# Designing a nanobody against the flagellar chaperone FliS

Target, flagellar secretion chaperone FliS from Bacillota (possibly one domain of it): MVQSGANAYMNNSVSTASPQELTLMLYNGAIKFANQGLVELDNKNIEKVNNNLMRVQDIISEFRITLNRDVPIAKEMDKLYEYMIWRLTEANMSKDKAMVEEVIEMLRELRDTWKEAMKLAKTGNKPASGE

Starting binder, a 121-residue nanobody: QVQLVESGGGLVQAGGSLRLSCAASGFIFRRNFRWWYRQAPGKEREWVAAIFPSGKSTWYADSVKGRFTISRDNAKNTVYLQMNSLKPEDTAVYYCNVFYMTPDNGADSYWGQGTQVTVSA

Structure prediction before any mutation:
């Protein structure tokens, strides 16, 4: 089976990572592919732009599939992922760097939030009020 | 216990402006997302706007894009919704929400009590 961008990245990058570490690697992979998409926009390589942005979309689609639907805010998280996928489709159609940059910033904030949650879970600490 | 208190609602004529505030107090995870929703009578709650933890990224429903601006002041744990060019269709109870991601691929969230916005023709 020819892998999507998400699947190819996972197969090459991980062998023993925890589920939480895999999620972090997926965020980093999505950011990498989106930045590569920006580079290929500058190079005017339409095929490589499409391939890189589709890999980002594949990773975000994986987040939607694995989302824990029992938590109260799951619908809102899913809509955010749907927006990001839609925005990348528009960026790919219009070749608009600003739309890709918007999604990169969202991905960076999501990754950094995940990273902090992993750190707090490792120490057994609960989120601190007002920190 | 986390508490969210919305304020700034009221009655305004079409074309007018209002600024909503949502102050958070209590135990809040530092990297949190703030969203605004609204619910008109007899309708389902609909999402309006979102702002990411740093305040750099924002996201709007199509129906309010260009008219509403979400912002945050992290030092005050407060999020704002500046609503311009208001229309009767904007009449609703506006709710703020805070949420943050958890390691189980989910989120914890809290809702405010809401503030009424009424836009007269």

FliS escorts flagellin before its export. The site lay mostly on its helices, with nearby loops adding to the edge. One stretch mixed acidic residues (Glu105, Glu109, Asp112, Glu116) with apolar ones (Met106, Leu110, Trp114, Ala117, Leu120). Glu76, Met77, Lys79 and Leu80 formed another part, beside Ile73, and Pro127, Ala128 and Ser129 lay at the far end.

In the starting model, binder CDR1 reached from that far end to the acidic stretch through Phe27, Phe29 and Arg31. In CDR2, Phe52 and Trp59 covered Leu80 and its surroundings, while Ser54 hydrogen-bonded to Glu109. In CDR3, Phe99 and Met101 met Ile73, Met77, Thr113 and Trp114. Residues were numbered sequentially along each chain.

All structures and outcomes here were computed, so each verdict on binding is a forecast from a modelled interface and not a measurement. Each candidate was compared with the parent sequence, the best design so far.

## 1. Positions 57, 101 and 109

The first candidate combined p.Ser57Leu in CDR2 with p.Met101Ile and p.Ser109Gln in CDR3. It underperformed the parent sequence in silico, so the starting design was kept. In the parent, Ser57 had touched target Met106, Met101 had rested against Tyr27, Thr113 and Trp114, and Ser109 had met Ile73. The model placed none of the new side chains dependably, so the contacts did not explain the result, nor could blame be divided among the three.

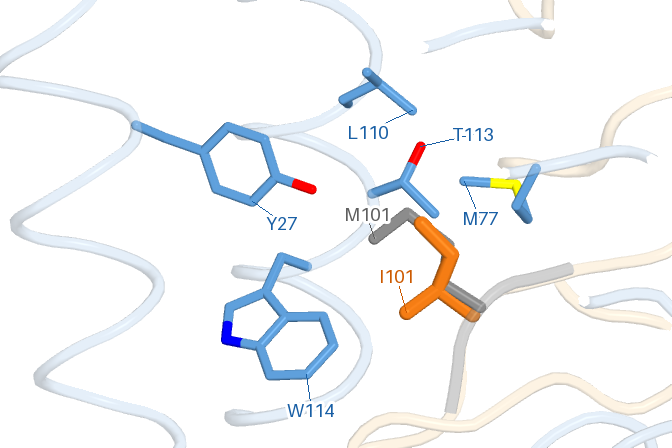
Close-up of p.Met101Ile, with the old side chain in gray, the new one in orange and target residues Tyr27, Met77, Leu110, Thr113 and Trp114 in blue. Each close-up shows one of several predicted models, with close polar atoms joined by dashes; some don't hold up in repeat predictions, and the text doesn't count them.

## 2. Position 27

Here a single CDR1 substitution was made, p.Phe27Glu. The candidate was expected to be a weaker binder, and the parent sequence stayed in place. Phe27 had lain against target Pro127, Ala128 and Ser129, whereas Glu27 had no reliable modelled position. A likely reason is that a negatively charged side chain was a poor replacement for an aromatic ring on this largely apolar patch.

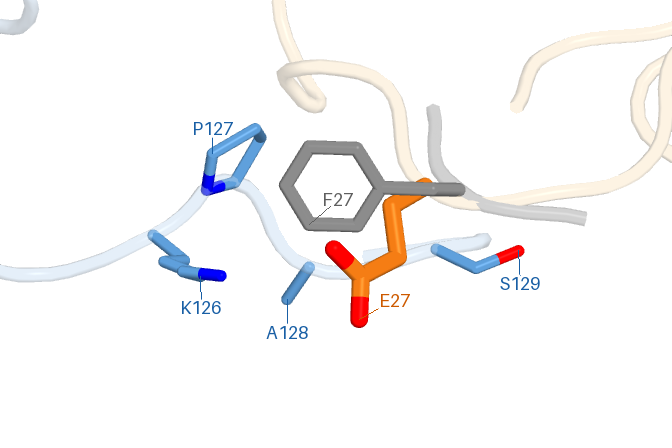
Close-up of p.Phe27Glu beside target residues Lys126, Pro127, Ala128 and Ser129.

## 3. Position 107

The next candidate carried p.Ala107Gly in CDR3. It outperformed the parent sequence by a wide margin in silico and replaced it. Ala107 had packed against target Ile73; Gly107 only grazed Pro72 and Ile73. Elsewhere, binder Trp35 and Trp47 both gained contact with Lys79, Phe99 exchanged Met77 for Glu76, and Tyr37 lost its packing on Glu76. Perhaps the smaller residue gave its neighbours room to settle differently, since the direct contact itself had shrunk.

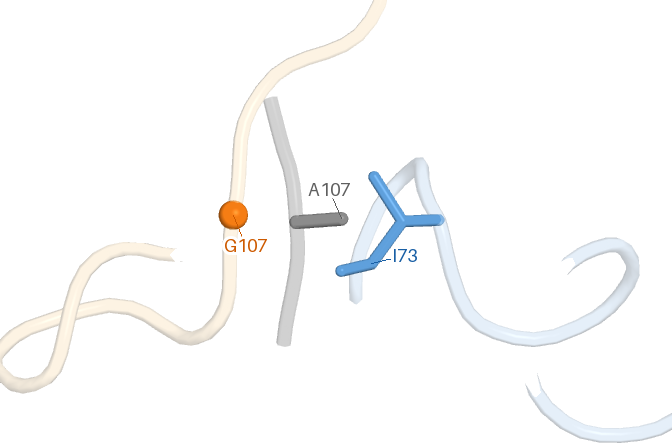
Close-up of p.Ala107Gly beside target residue Ile73.

## 4. Position 29

In CDR1, p.Phe29Tyr was tried alone. In silico the candidate performed about as well as the parent sequence, which was retained. Phe29 had touched target Ala117, Leu120 and Pro127, while Tyr29 kept only Leu120 among them. Binder Pro103 also lost Met118. Both side chains are aromatic, which may be why the exchange cost so little.

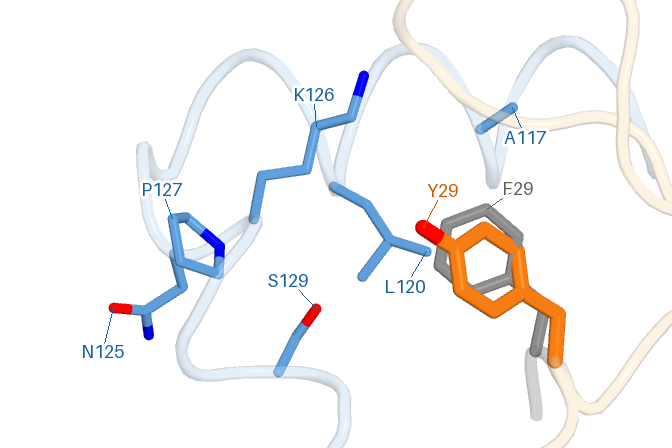
Close-up of p.Phe29Tyr beside target residues Ala117, Leu120, Asn125, Lys126, Pro127 and Ser129.

## 5. Position 31

This candidate had one CDR1 substitution, p.Arg31Ser. It was expected to be a weaker binder and was not carried forward. Arg31 had formed a salt bridge with target Glu116 and packed against Asp112, Thr113 and Glu116. Ser31 touched Thr113 and hydrogen-bonded to Glu116, but lost Asp112. Serine's small size probably left too little side chain to cover this part of the helix.

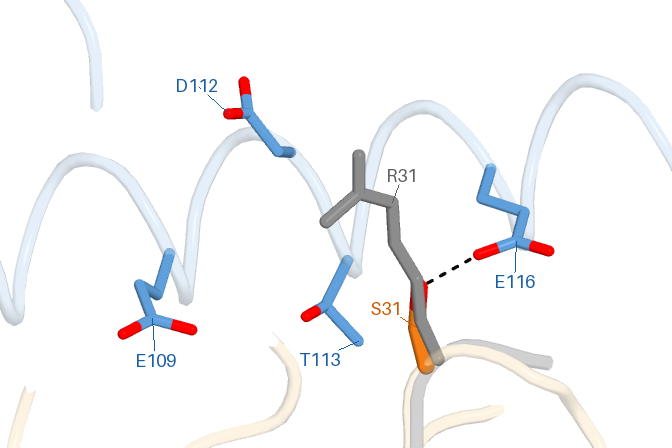
Close-up of p.Arg31Ser beside target residues Glu109, Asp112, Thr113 and Glu116.

## 6. Positions 27, 101 and 110

Three substitutions came together: p.Phe27Met in CDR1, with p.Met101Tyr and p.Tyr110Gln in CDR3. The candidate underperformed in silico, leaving the parent sequence unchanged. Met27 only skimmed target Ala128, where Phe27 had packed, and Gln110 lost Tyr110's faint contact with Ser129 and Gly130. Tyr101, by contrast, kept Thr113 and Trp114 and added Ile73 and Met77. Around them, binder Phe33 gained Thr113, Tyr100 lost Pro127, and Pro103 lost Ala117 and Met118. The thinner contact near the target's far end may have outweighed the gains, though the trial could not separate the three changes.

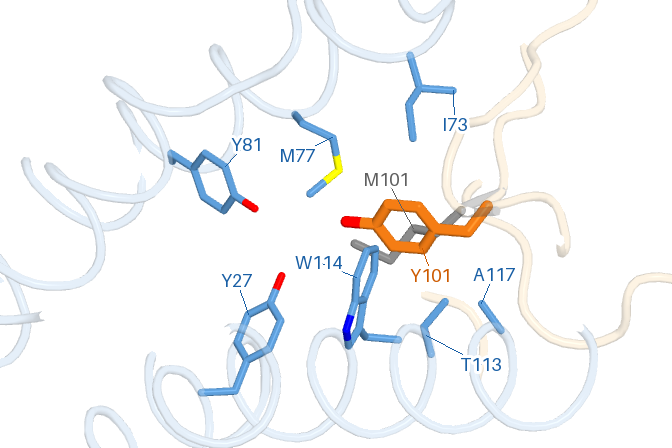
Close-up of p.Met101Tyr beside target residues Tyr27, Ile73, Met77, Tyr81, Thr113, Trp114 and Ala117.

## 7. Positions 29, 31 and 53

The candidate paired p.Phe29Leu and p.Arg31Asn in CDR1 with p.Pro53Ser in CDR2. It was expected to be a much weaker binder, so the parent sequence stood. In the parent, Phe29 had covered target Ala117, Leu120 and Pro127, Arg31 had held its salt bridge with Glu116, and Pro53 had lightly touched Glu109 and Thr113. None of the replacements had a trustworthy modelled position. The contacts therefore gave no explanation, and the share of each substitution stayed unknown.

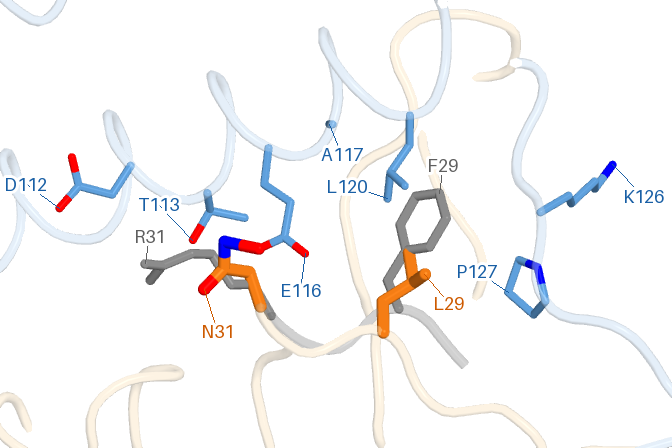
Close-up of p.Arg31Asn and p.Phe29Leu beside target residues Asp112, Thr113, Glu116, Ala117, Leu120, Lys126 and Pro127.

## 8. Positions 57, 103 and 105

This time p.Ser57Ala in CDR2 was joined by p.Pro103Ile and p.Asn105Arg in CDR3. The candidate outperformed the parent sequence in silico and took its place. Ala57 made the same light contacts as Ser57, with target Glu105, Met106 and Glu109, and position 105 still only brushed Val71. Ile103 kept Ala117 and Met118 and exchanged Trp114 for Ala121. Unchanged Arg31 turned from its salt bridge with Glu116 to one with Glu109, and its side chain also hydrogen-bonded to Glu109's backbone and to Thr113. An apolar isoleucine suited its mostly apolar surroundings, which may have helped, but no single substitution could be credited.

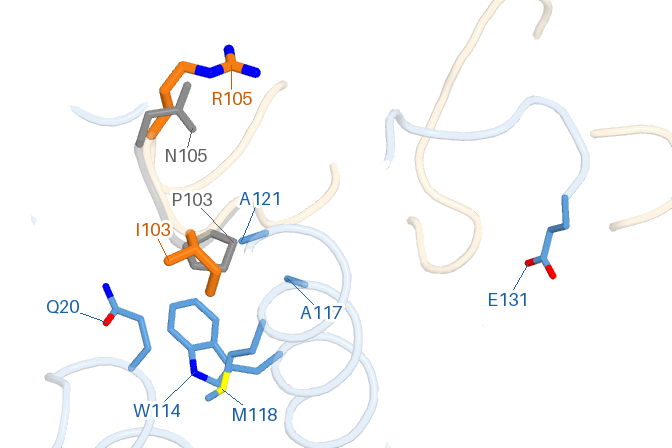
Close-up of p.Pro103Ile and p.Asn105Arg beside target residues Gln20, Trp114, Ala117, Met118, Ala121 and Glu131.

## 9. Positions 29, 58 and 109

One substitution fell in each CDR: p.Phe29Leu, p.Thr58Ser and p.Ser109Asn. No real change in binding was expected, and the parent sequence was kept. Leu29 held target Leu120 but lost Pro127. Ser58 repeated Thr58's slight contact with Glu102 and Met106. Asn109 packed on Pro72 and hydrogen-bonded to Glu76, where Ser109 had merely grazed Pro72 and Ile73; binder Asn97 gained a hydrogen bond to Glu76 too. The new polar contacts may have offset the lost apolar one.

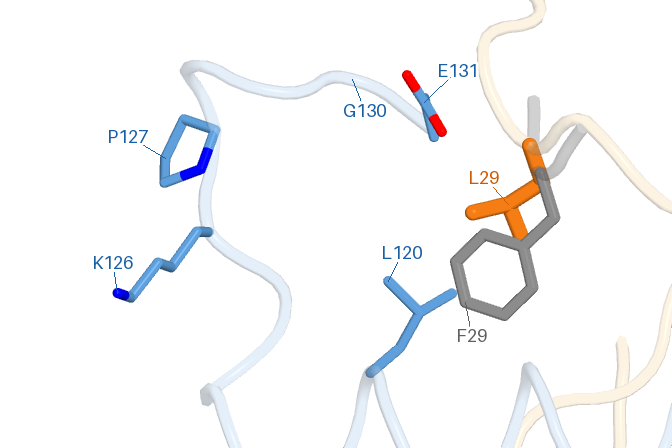
Close-up of p.Phe29Leu beside target residues Leu120, Lys126, Pro127, Gly130 and Glu131.

## 10. Positions 35, 97 and 108

The candidate carried p.Trp35Lys in CDR1 with p.Asn97Gln and p.Asp108Ile in CDR3. In silico it underperformed by a large margin and was set aside. Trp35 had packed on target Glu76 and Lys79, while Lys35 formed a salt bridge with Glu76. Gln97 gained a hydrogen bond to Glu76, and Ile108 left a faint contact with Ile73 to pack on Pro127. Binder Phe52 gained Leu110, but Arg31 lost its hydrogen bond to Glu109's backbone, Trp47 lost Lys79, and Trp59 lost Met106. Replacing tryptophan's broad aromatic surface may have cost more than the new salt bridge returned, although the grouping left this unproven.

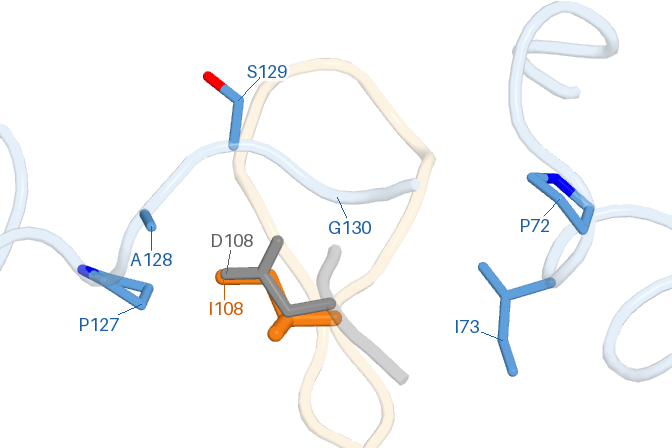
Close-up of p.Asp108Ile beside target residues Pro72, Ile73, Pro127, Ala128, Ser129 and Gly130.

## 11. Position 53

In CDR2, p.Pro53Ser was now tested by itself. The candidate was expected to be a far weaker binder, and the parent sequence did not change. Pro53 had packed on target Glu109; the backbone of Ser53 instead hydrogen-bonded to that residue. Binder Arg31 lost its hydrogen bonds to Glu109's backbone and to Thr113. Those losses probably contributed, though they seemed modest beside so large a predicted drop.

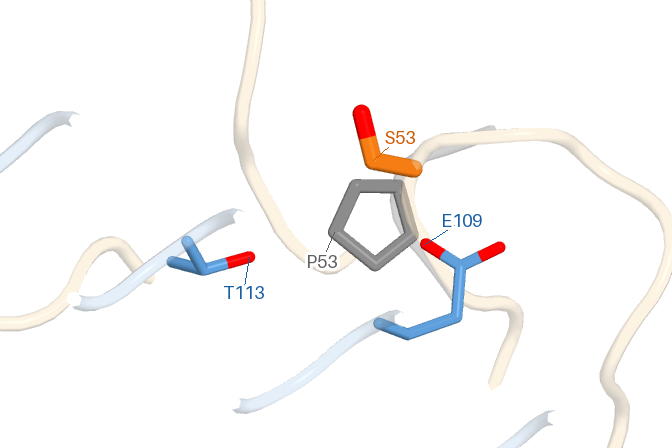
Close-up of p.Pro53Ser beside target residues Glu109 and Thr113.

## 12. Positions 29, 57 and 106

Another three-part candidate combined p.Phe29Ile in CDR1, p.Ala57Pro in CDR2 and p.Gly106Asp in CDR3. Its in silico performance was level with that of the parent sequence, which remained. Ile29 kept target Leu120 but lost Pro127. Pro57 packed more fully on Glu105 and Met106, and Asp106 packed on Val71, which Gly106 had only grazed. Meanwhile, binder Arg31 lost its hydrogen bond to Glu109's backbone and Lys56 lost its packing on Glu105. Gains and losses may simply have balanced.

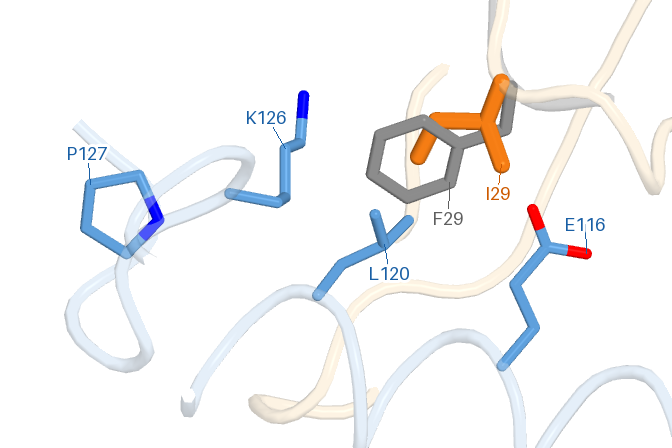
Close-up of p.Phe29Ile beside target residues Glu116, Leu120, Lys126 and Pro127.

## 13. Positions 29, 99 and 105

With p.Phe29Tyr in CDR1 came p.Phe99Val and p.Arg105Leu in CDR3. The candidate underperformed the parent sequence in silico and was dropped. Tyr29 kept target Leu120 and Pro127, added Lys126, and hydrogen-bonded through its side chain to Lys126's backbone. Val99 kept Ile73 but lost Glu76, and Leu105 made only slight contact with Asn68 and Val71. Binder Trp35 also lost Lys79. Valine's smaller surface at position 99 was a plausible cause, but not an isolated one.

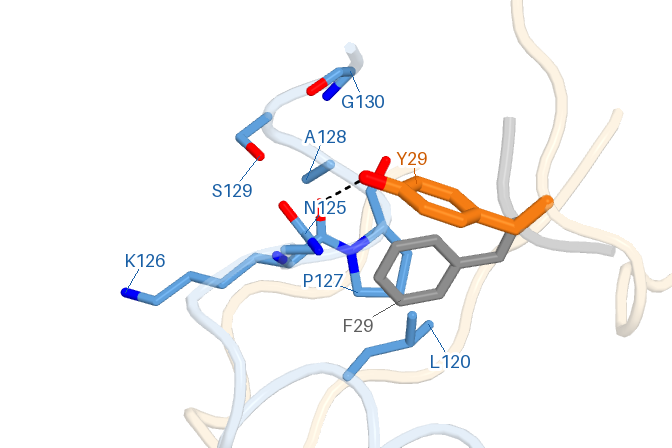
Close-up of p.Phe29Tyr beside target residues Leu120, Asn125, Lys126, Pro127, Ala128, Ser129 and Gly130.

## 14. Positions 31, 53 and 107

Here p.Arg31Ser in CDR1, p.Pro53Arg in CDR2 and p.Gly107Phe in CDR3 were combined. A much weaker binder was expected, and the parent sequence held. Arg31 had bonded with target Glu109 and Thr113 and packed on Asp112, Thr113 and Glu116; Pro53 had packed on Glu109; Gly107 had brushed Pro72 and Ile73. No new side chain was placed with confidence. Phenylalanine's bulk may have been hard to fit where glycine had been, but the model could not confirm this or apportion the loss.

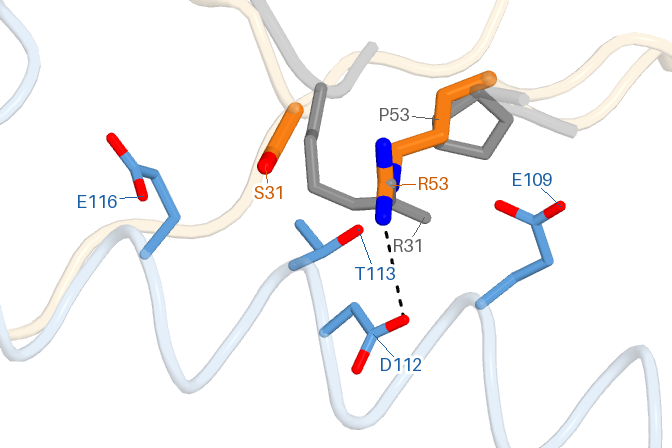
Close-up of p.Arg31Ser and p.Pro53Arg beside target residues Glu109, Asp112, Thr113 and Glu116.

## 15. Position 28

A lone CDR1 substitution, p.Ile28Glu, made up this candidate. It matched the parent sequence in silico, so nothing was carried forward. Ile28 had only skimmed target Ala128, and Glu28 had no lasting contact. Neighbouring Phe29 lost Pro127. With so little contact at stake, even a change from apolar to charged probably mattered little.

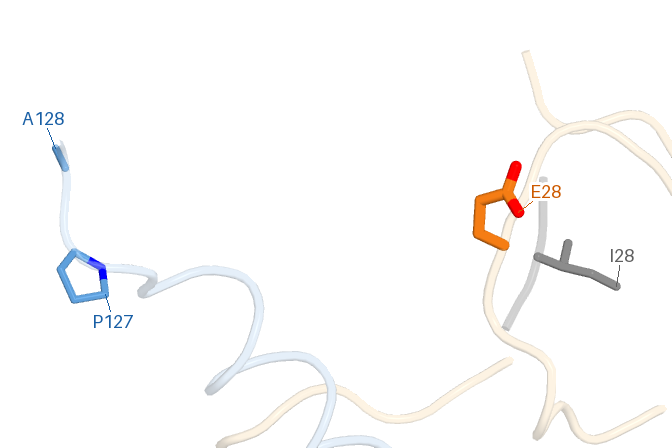
Close-up of p.Ile28Glu beside target residues Pro127 and Ala128.

## 16. Position 30

Next came p.Arg30His, also in CDR1. The candidate was expected to bind about as well as the parent sequence, which was kept. Arg30 had formed a salt bridge with target Glu116, while His30 packed against the same residue. That retained contact may have made up for the lost salt bridge.

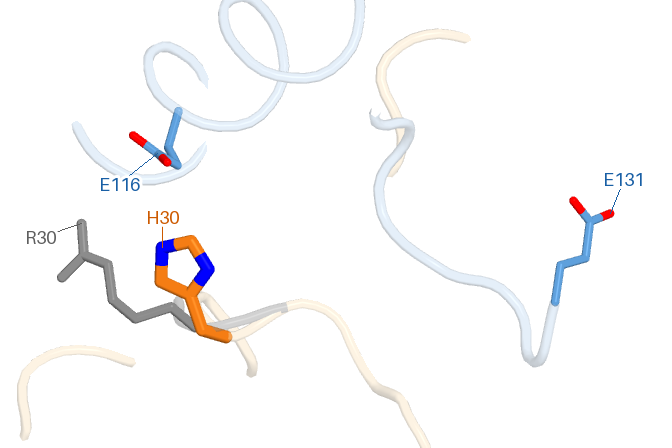
Close-up of p.Arg30His beside target residues Glu116 and Glu131.

## 17. Positions 31, 54 and 101

This candidate joined p.Arg31Leu in CDR1, p.Ser54Arg in CDR2 and p.Met101Ile in CDR3. It was expected to be a stronger binder and became the new parent sequence. Leu31 gave up Arg31's polar bonds to target Glu109 and Thr113, yet still packed on Thr113 and Glu116. Arg54 kept the backbone hydrogen bond to Glu109, packed on that residue and formed a salt bridge with Asp112. Ile101 exchanged Ile73 for Trp114 while keeping Met77 and Thr113. The backbones of binder Gly55 and Lys56 gained hydrogen bonds to Glu109, and Phe99 gained Met77. Arginine's positive charge suited this acidic stretch and may have contributed, but the three effects remained entangled.

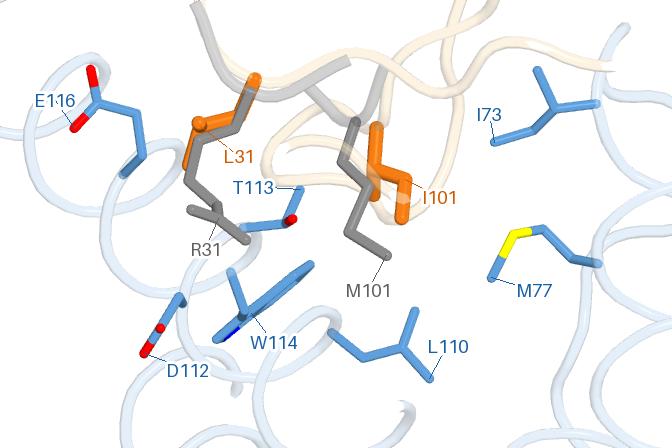
Close-up of p.Met101Ile and p.Arg31Leu beside target residues Ile73, Met77, Leu110, Asp112, Thr113, Trp114 and Glu116.

## 18. Position 54

The last candidate carried only p.Arg54Ser, in CDR2. It underperformed in silico, and the parent sequence was retained. Ser54 hydrogen-bonded to target Glu109 through both backbone and side chain, but the salt bridge with Asp112 was gone. Binder Gly55 and Lys56 lost their backbone hydrogen bonds to Glu109, and Ile101 lost Thr113. Phe29 gained Glu116, and Ile103's backbone gained a hydrogen bond to Gln20. Losing arginine's positive charge beside acidic residues was the likeliest reason.

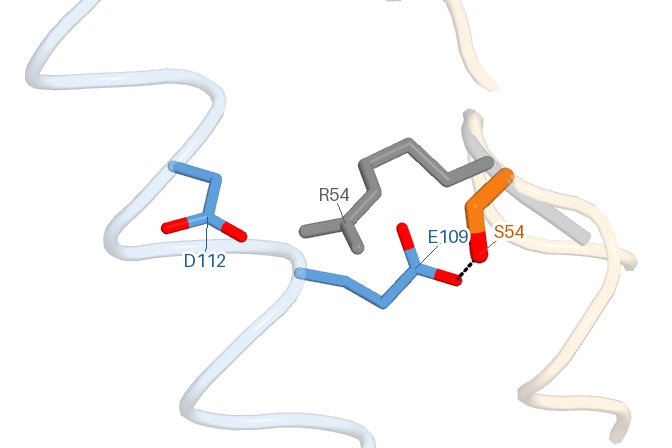
Close-up of p.Arg54Ser beside target residues Glu109 and Asp112.

## The best design

The candidate from trial 17 finished as the overall best, and was expected to be a far stronger binder than the starting design. It differed by p.Arg31Leu, p.Ser54Arg, p.Ser57Ala, p.Met101Ile, p.Pro103Ile, p.Asn105Arg and p.Ala107Gly.

Final binder: QVQLVESGGGLVQAGGSLRLSCAASGFIFRLNFRWWYRQAPGKEREWVAAIFPRGKATWYADSVKGRFTISRDNAKNTVYLQMNSLKPEDTAVYYCNVFYITIDRGGDSYWGQGTQVTVSA

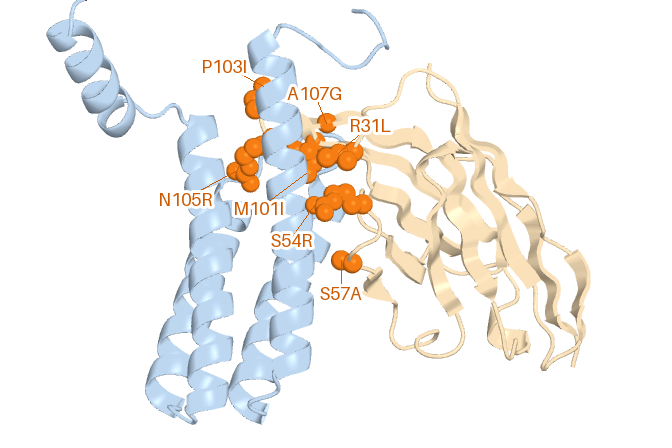
The whole final complex, with the target in pale blue, the binder in pale orange and the side chains that differ from the start shown as orange spheres.

## What this target wants from a binder

The predictions favored a positive charge at binder position 54, facing target Glu109 and Asp112: removing Arg54 alone weakened the best design in silico. They also favored proline at 53, where serine alone brought a large predicted loss, and the smallest residue, glycine, at 107. Phenylalanine at 107 appeared only in a failing group, so the warning against bulk there was tentative.

Near target Pro127 and Ala128, position 27 favored an aromatic side chain. Glutamate alone was predicted to be worse, and methionine fell within a weaker group. Position 29 was more forgiving: tyrosine alone was neutral, and leucine and isoleucine each appeared in a neutral group. Positions 28 and 30 also tolerated their single changes.

Position 31 seemed to need enough side chain to cover Thr113 and Glu116. Serine alone was unfavorable, while leucine succeeded alongside Arg54 and Ile101. Keeping Trp35 and Phe99 against the Glu76 region looked prudent, though their replacements were tested only in groups. Phe52 and Trp59 made broad contacts but were never varied.

Alanine at 57, isoleucine at 103 and arginine at 105 improved the prediction together, so their separate worth stayed open. So did that of isoleucine at 101, which appeared in both a weaker and a stronger group. Overall, the predictions favored apolar and aromatic cover over the apolar patches, with positive charge beside the acidic helix. They advised against a negative charge at 27, serine at 31 or 53, and trading away Arg54.